# Side-chain edits to a minibinder against a Lachnospiraceae microcompartment protein

The starting design is an 82-residue minibinder that meets its target, a microcompartment protein from Lachnospiraceae, with one strand and mainly one helix. All structures and outcomes here come from computation, not from experiment.

Target sequence: MGTSYGLIEVSGVVAAIDSLDAMCKAAEVSLVTWERKLGGRLVTLIVEGDVADCKAAVEAASAICAANRHILASSGVIAAPAEETRKMVALSRKRIAPEEPETPKTETKKTETKKTEHKKSDQKQKPKKK

Starting design: ETIKEKIKKKLKKIEKLIDAAEKNISPDVEKAIQELAEEAQKFLNKLGVTVTPSKGGGGGSSDIVYFLEFLKKILKILYKNQ

Predicted structure:
């Protein structure tokens, strides 16, 4: 069974933060992505969950925007589409992995796993090597 | 397949119009954007996607461009999921 998506587009980062908070409090949804057009003020939030949860989340975002006088430009709900649809969205979310995509090599990622054998010199040791 | 191809066609049209609007939005571009947004919304409704334009929908030039961009994001999700 596939997952559903809720989308909202609001004006400004504050509106987006308020909306996301309201969505997560109102329903069992998880943030999939957050998109902001360069130079524009609109922020698009995409959450995932069951269809009922996504509908509740979008409604909560609309209510909080009305209460706080935020501009909600658009909203949408994508009802649980075919199984392939859900798999492709999950792969997309993984690509935006924000925290630590390379934890398999924790020693390298931590950079201190190797036991900072030397840090007496400047800062520009190996850690900056891409 | 057929739905994925239809989505890709709409995405290409949307991308071209958004690019045109970013260079110089004109009455002809605004009209084309409005028409494509209506077409895309009807297509999305057939796929079980509920889209609700709210404040600013149907307003000035920037609003319709942003709505078309919103529809593009939905279509991208559907395209990847088909």

The binder's strand runs alongside a target strand, with binder T50, T52 and S54 forming backbone hydrogen bonds to target V77, S75 and A73. Helix 3 lies across the target's sheet, presenting Y66, F70, K73, I74 and I77. Binder E22 and E69 form salt bridges with target K37.

Each design is compared with the template, the best design up to that point. Edits always refer to the binder.

## K73->M

K73, in helix 3, forms salt bridges with target E9 and E35 and a hydrogen bond to target T44. With methionine there, the design ranks about the same, and the template stands. M73 rests against target E35, T44 and I46, so added nonpolar contact may offset the lost polar bonds.

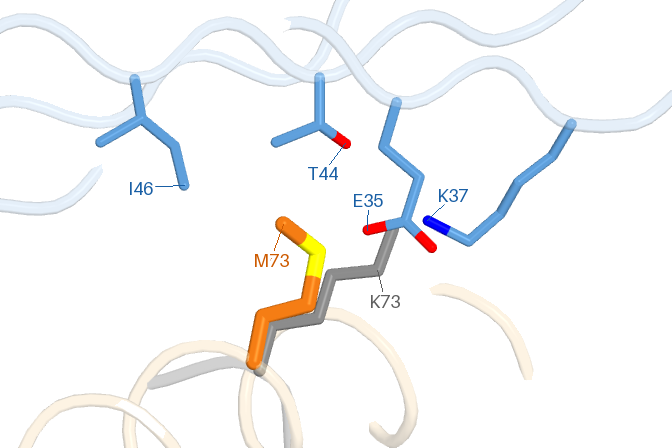
K73->M near target E35, K37, T44 and I46, with the old binder overlaid on the new pose, the old side chain gray, the new one orange and target residues blue. The close-ups each come from a single predicted structure, whose polar contacts are dashed; only those that persist from model to model count as bonds in the text.

## Y66->N

Y66, also in helix 3, lies against target K37 and L42. The asparagine design is predicted to bind better and becomes the template. N66 touches only target L42, and the salt bridge from binder E22 to target K37 disappears. Lost contacts do not explain a gain, though a small polar group may suit this partly charged spot better than a bulky ring.

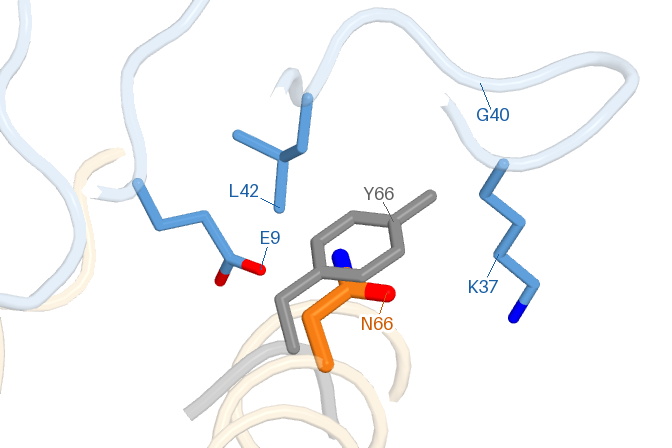
Y66->N with target E9, K37, G40 and L42.

## I3->M/I74->W

I3, in helix 1, has no lasting target contact, while I74, in helix 3, sits on target L7 and I78. The pair is predicted to destabilize the complex severely and is dropped. No reliable pose emerges. Tryptophan may be too large for the space over these aliphatic residues, but its effect cannot be separated from that of M3.

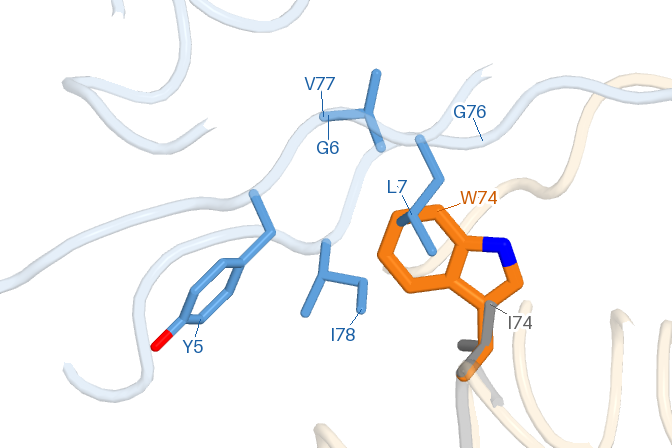
I74->W overlaid on the earlier pose, with target Y5, G6, L7, G76, V77 and I78.

## I74->S

Here serine alone replaces the isoleucine that covers target L7 and I78. This design ranks worse, so I74 stays. The binder's placement becomes uncertain, probably because a short hydroxyl side chain cannot fill this hydrophobic site.

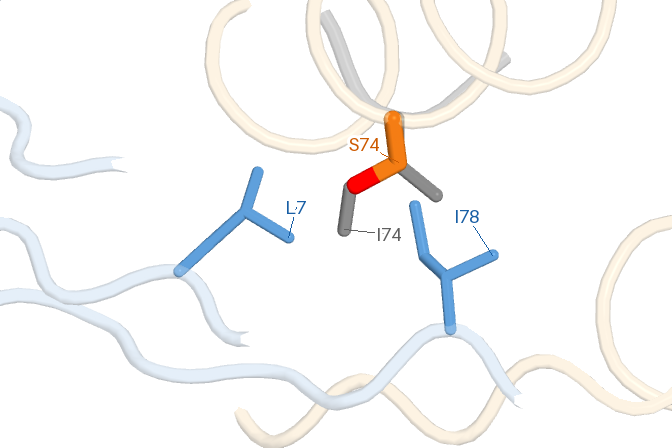
I74->S with target L7 and I78.

## L47->P

L47 belongs to helix 2 and makes no consistent contact with the target. Proline there is predicted to bind far worse and is not kept. The model cannot place this binder with confidence. Proline lacks the backbone NH that a helix needs, so the cause may lie in the binder's own fold.

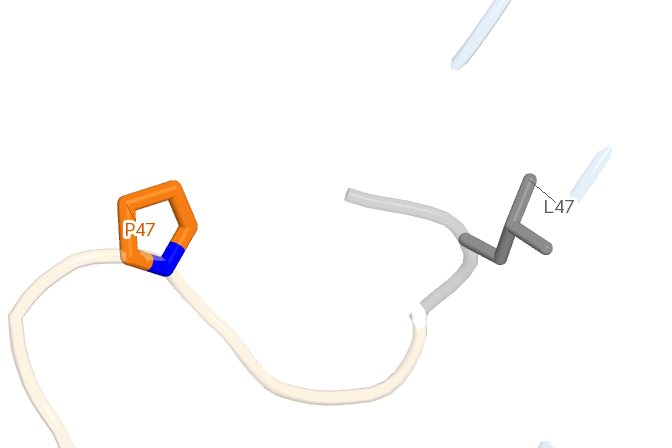
L47->P overlaid on the earlier pose, with no target residue near enough to draw.

## L78->Y

Binder L78, late in helix 3, only grazes target I78. Tyrosine leaves the ranking essentially unchanged, and the template keeps leucine. Y78 makes the same marginal contact, which suggests that the ring has room but little to engage.

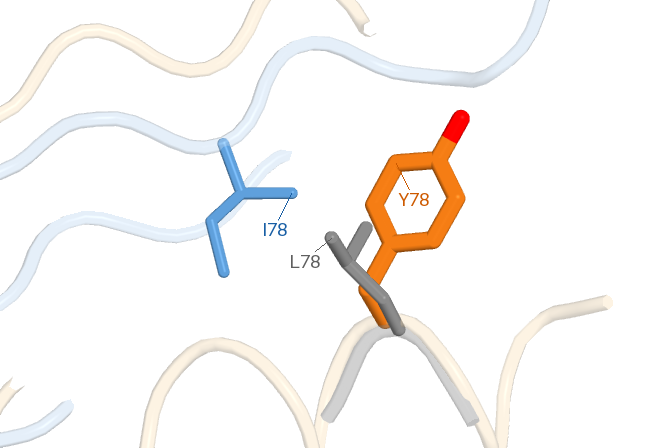
L78->Y beside target I78, with the old binder overlaid on the new pose.

## F70->T/I74->V

In helix 3, F70 spans target L7, E9, T44, S74 and S75, and I74 contacts target L7 and I78. The edited design ranks far worse and is discarded. It has no dependable pose. Both edits shrink central side chains and introduce or retain β-branching, so the helix probably covers the sheet poorly, although neither edit can be blamed individually.

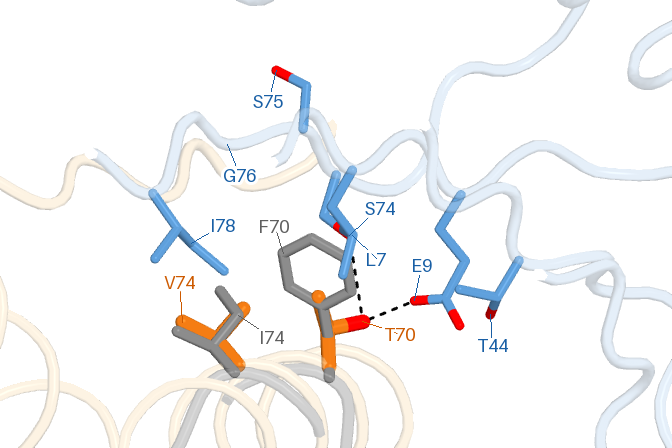
F70->T/I74->V with target L7, E9, T44, S74, S75, G76 and I78.

## P53->R/I77->G

P53, in the strand, lightly touches target A73 and S74, and I77, in helix 3, nestles against target Y5, I46 and I78. Together the edits are predicted to destabilize the complex, and the template is retained. The pose is unresolved. Glycine removes a hydrophobic side chain and tends to loosen helices, a plausible cause, but arginine may contribute too.

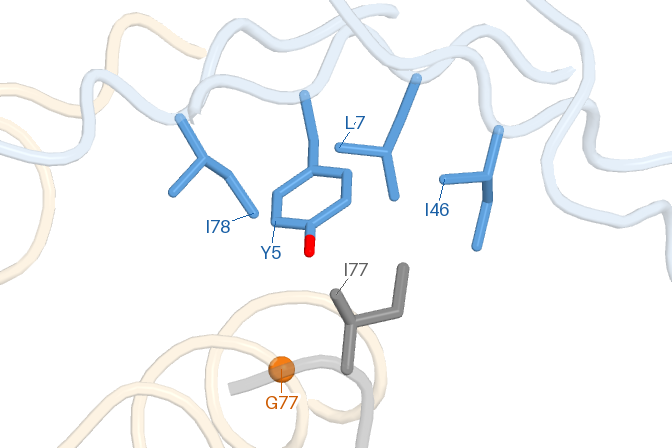
I77->G with target Y5, L7, I46 and I78.

## F67->R/F70->V

F67, in helix 3, contacts target S74, beside the broad patch under F70. Predicted binding is far worse with this pair, which is not carried forward. Again no trustworthy pose results. Both designs that shrink F70 fare badly, consistent with a need for its ring, but each includes a second edit, here one that puts a charge nearby.

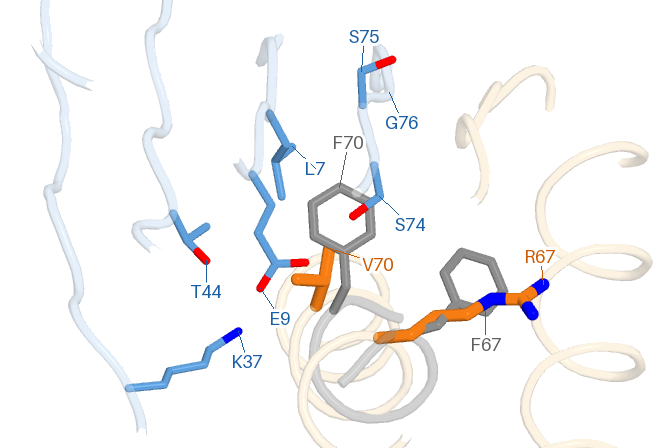
F67->R/F70->V with target L7, E9, K37, T44, S74, S75 and G76.

## L47->Y/L78->A

L47, in helix 2, lacks steady target contact, and L78, in helix 3, just brushes target I78. The combination ranks worse, leaving the template in place. Its pose is uncertain, and such sparse contacts do not explain the loss. Either leucine may support packing within the binder.

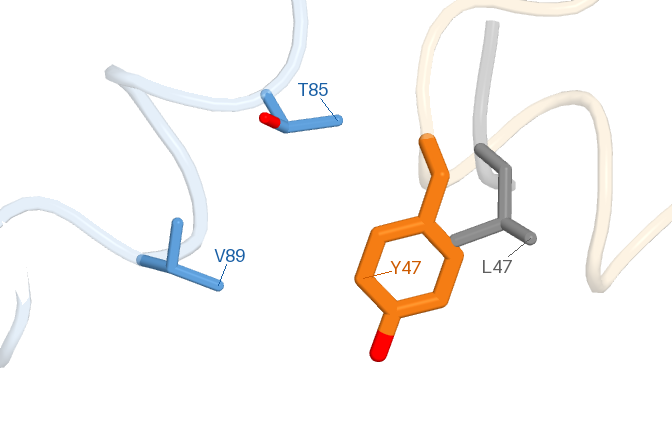
L47->Y with target T85 and V89.

## L44->A/N81->M

L44, in helix 2, has no regular target contact, and N81, at the end of helix 3, barely reaches target Y5. These edits are predicted to stabilize the complex, and both enter the template. M81 lies against target Y5 and I78, while binder G48 gains a backbone hydrogen bond to target A79. A44 stays off the interface. Methionine plausibly extends the hydrophobic face of the helix, though neither edit is tried alone.

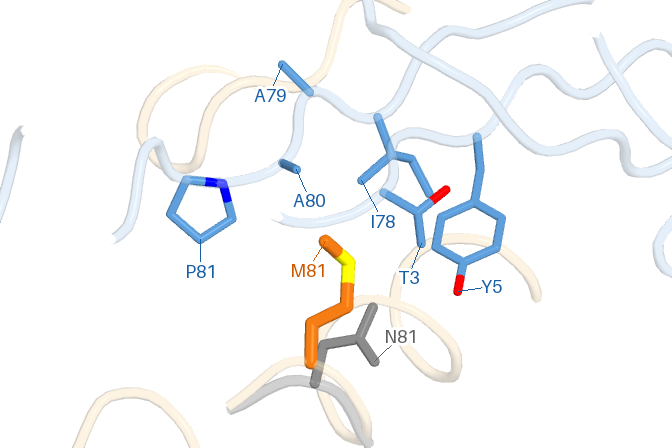
N81->M with target T3, Y5, I78, A79, A80 and P81.

## V49->L/P53->L

In the strand, V49 rests on target I78, and P53 skims target A73 and S74. The double leucine design is predicted to bind far worse and is set aside. The pose shifts, and the strand pairing slips by two residues: binder T50 now bonds to target A79, and binder T52 to target V77. The bond from binder G48 is lost, L49 moves onto target A80, and L53 grazes target S75 and G76. Crowding at position 49 could drive the slip, but L53 may share responsibility.

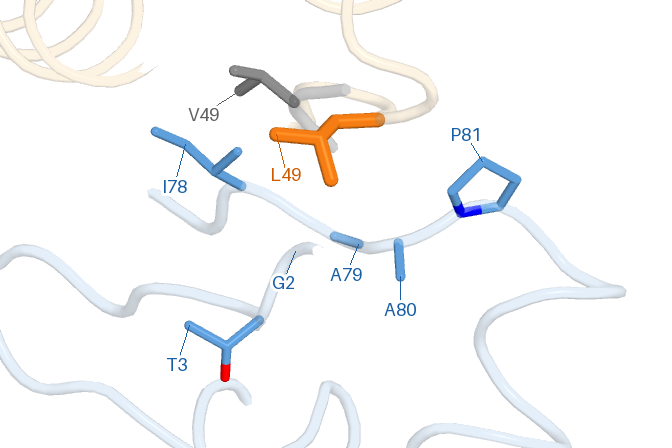
V49->L with target G2, T3, I78, A79, A80 and P81, the old binder overlaid on the new pose.

## V49->A

Alanine now replaces the strand valine that touches target I78. The design ranks better and takes over as the template. A49 keeps that contact with just a methyl group. Space here appears tight, and a small side chain may let the strands settle together, a reading that also fits the leucine design.

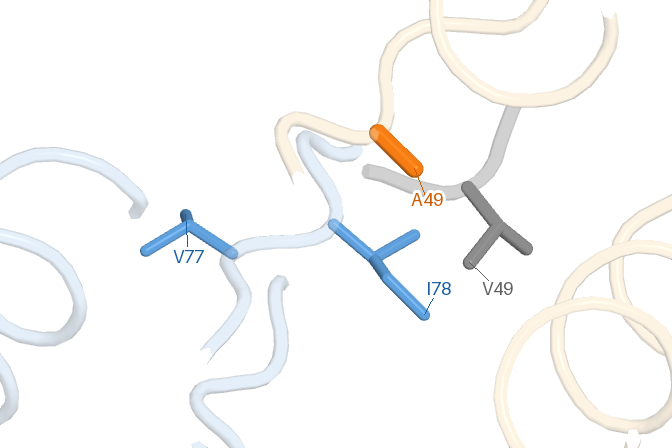
V49->A with target V77 and I78.

## T52->H

T52 pairs with target S75 through its backbone. Histidine makes no clear difference to predicted binding, so the template is unchanged. H52 retains the hydrogen bond, as expected for an interaction that does not use the side chain.

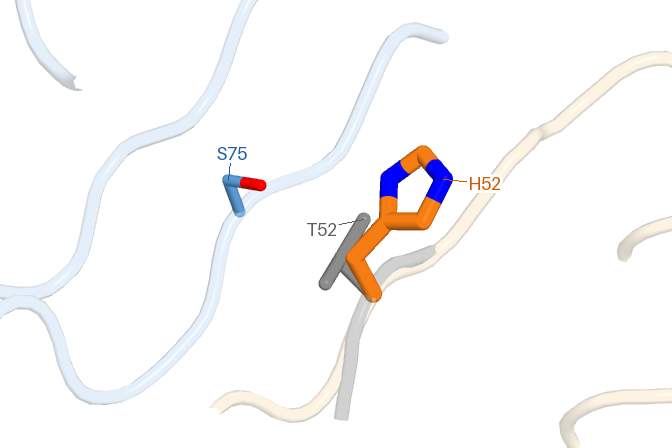
T52->H with target S75.

## T52->H/P53->F

This design edits both T52, the backbone partner of target S75, and P53, which lightly contacts target A73 and S74. The pair is predicted to stabilize the complex and forms the new template. H52 keeps the backbone bond, and F53 still only skims the same target residues. Since histidine alone is neutral, the gain probably depends on phenylalanine, by itself or with H52. The contacts do not show why, and proline removal is no guarantee, given the arginine and leucine designs.

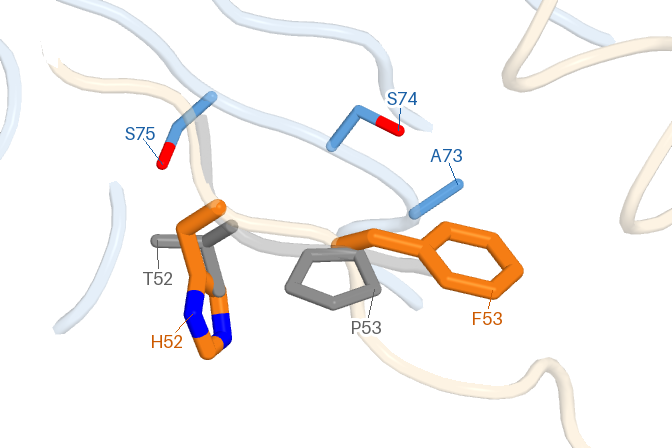
T52->H/P53->F with target A73, S74 and S75.

## G57->V

G57 lies in the loop after the strand, without persistent target contact. The valine design ranks level with the template and is not adopted. V57 makes no steady contact either, so the position probably has little influence on the interface.

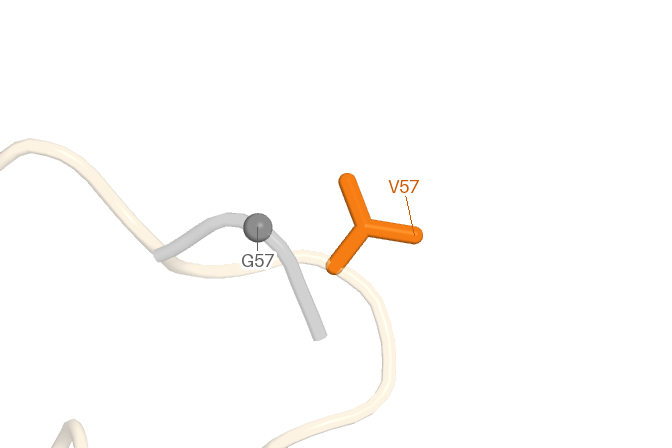
G57->V with the old binder overlaid on the new pose and no target residue near enough to draw.

## The final design

The best design carries L44->A/V49->A/T52->H/P53->F/Y66->N/N81->M. It ranks far better than the starting design, and its interface is predicted with confidence.

Final design: ETIKEKIKKKLKKIEKLIDAAEKNISPDVEKAIQELAEEAQKFANKLGATVHFSKGGGGGSSDIVNFLEFLKKILKILYKMQ

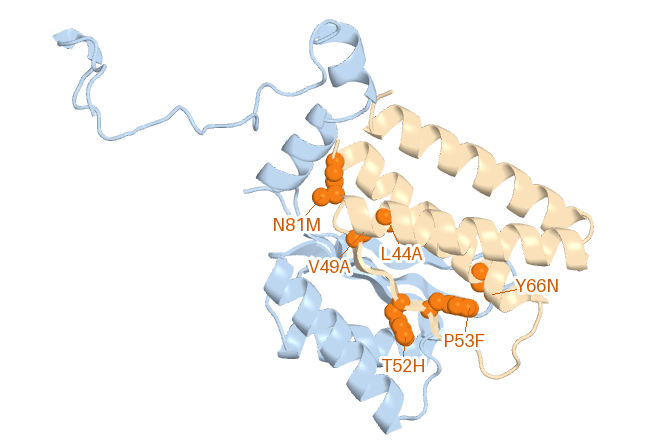
The final complex, with the target pale blue, the binder pale orange and side chains that differ from the start as orange spheres.

## What the target wants from a binder

The predictions favor a strand held in register, with binder positions 48, 50, 52 and 54 bonded through the backbone to target A79, V77, S75 and A73. Position 49 does best with a small side chain against target I78. Position 52 accepts threonine or histidine, and phenylalanine at 53 is favored alongside the latter.

On helix 3, the predictions favor a continuous hydrophobic face: an aromatic F70 over target L7 and its polar neighbors, and aliphatic I74 and I77, extended by L78 and M81, over the patch formed by target Y5, L7, I46 and I78. At the more polar edge, asparagine is preferred to tyrosine at 66. Binder E69 pairs with target K37 and binder K73 with target E9 and E35, although methionine serves about as well at 73.

The predictions argue against serine at 74 and proline at 47. With less certainty, because the edits come in pairs, they also disfavor shrinking F70 or I77, tryptophan at 74, and leucines at 49 and 53 together.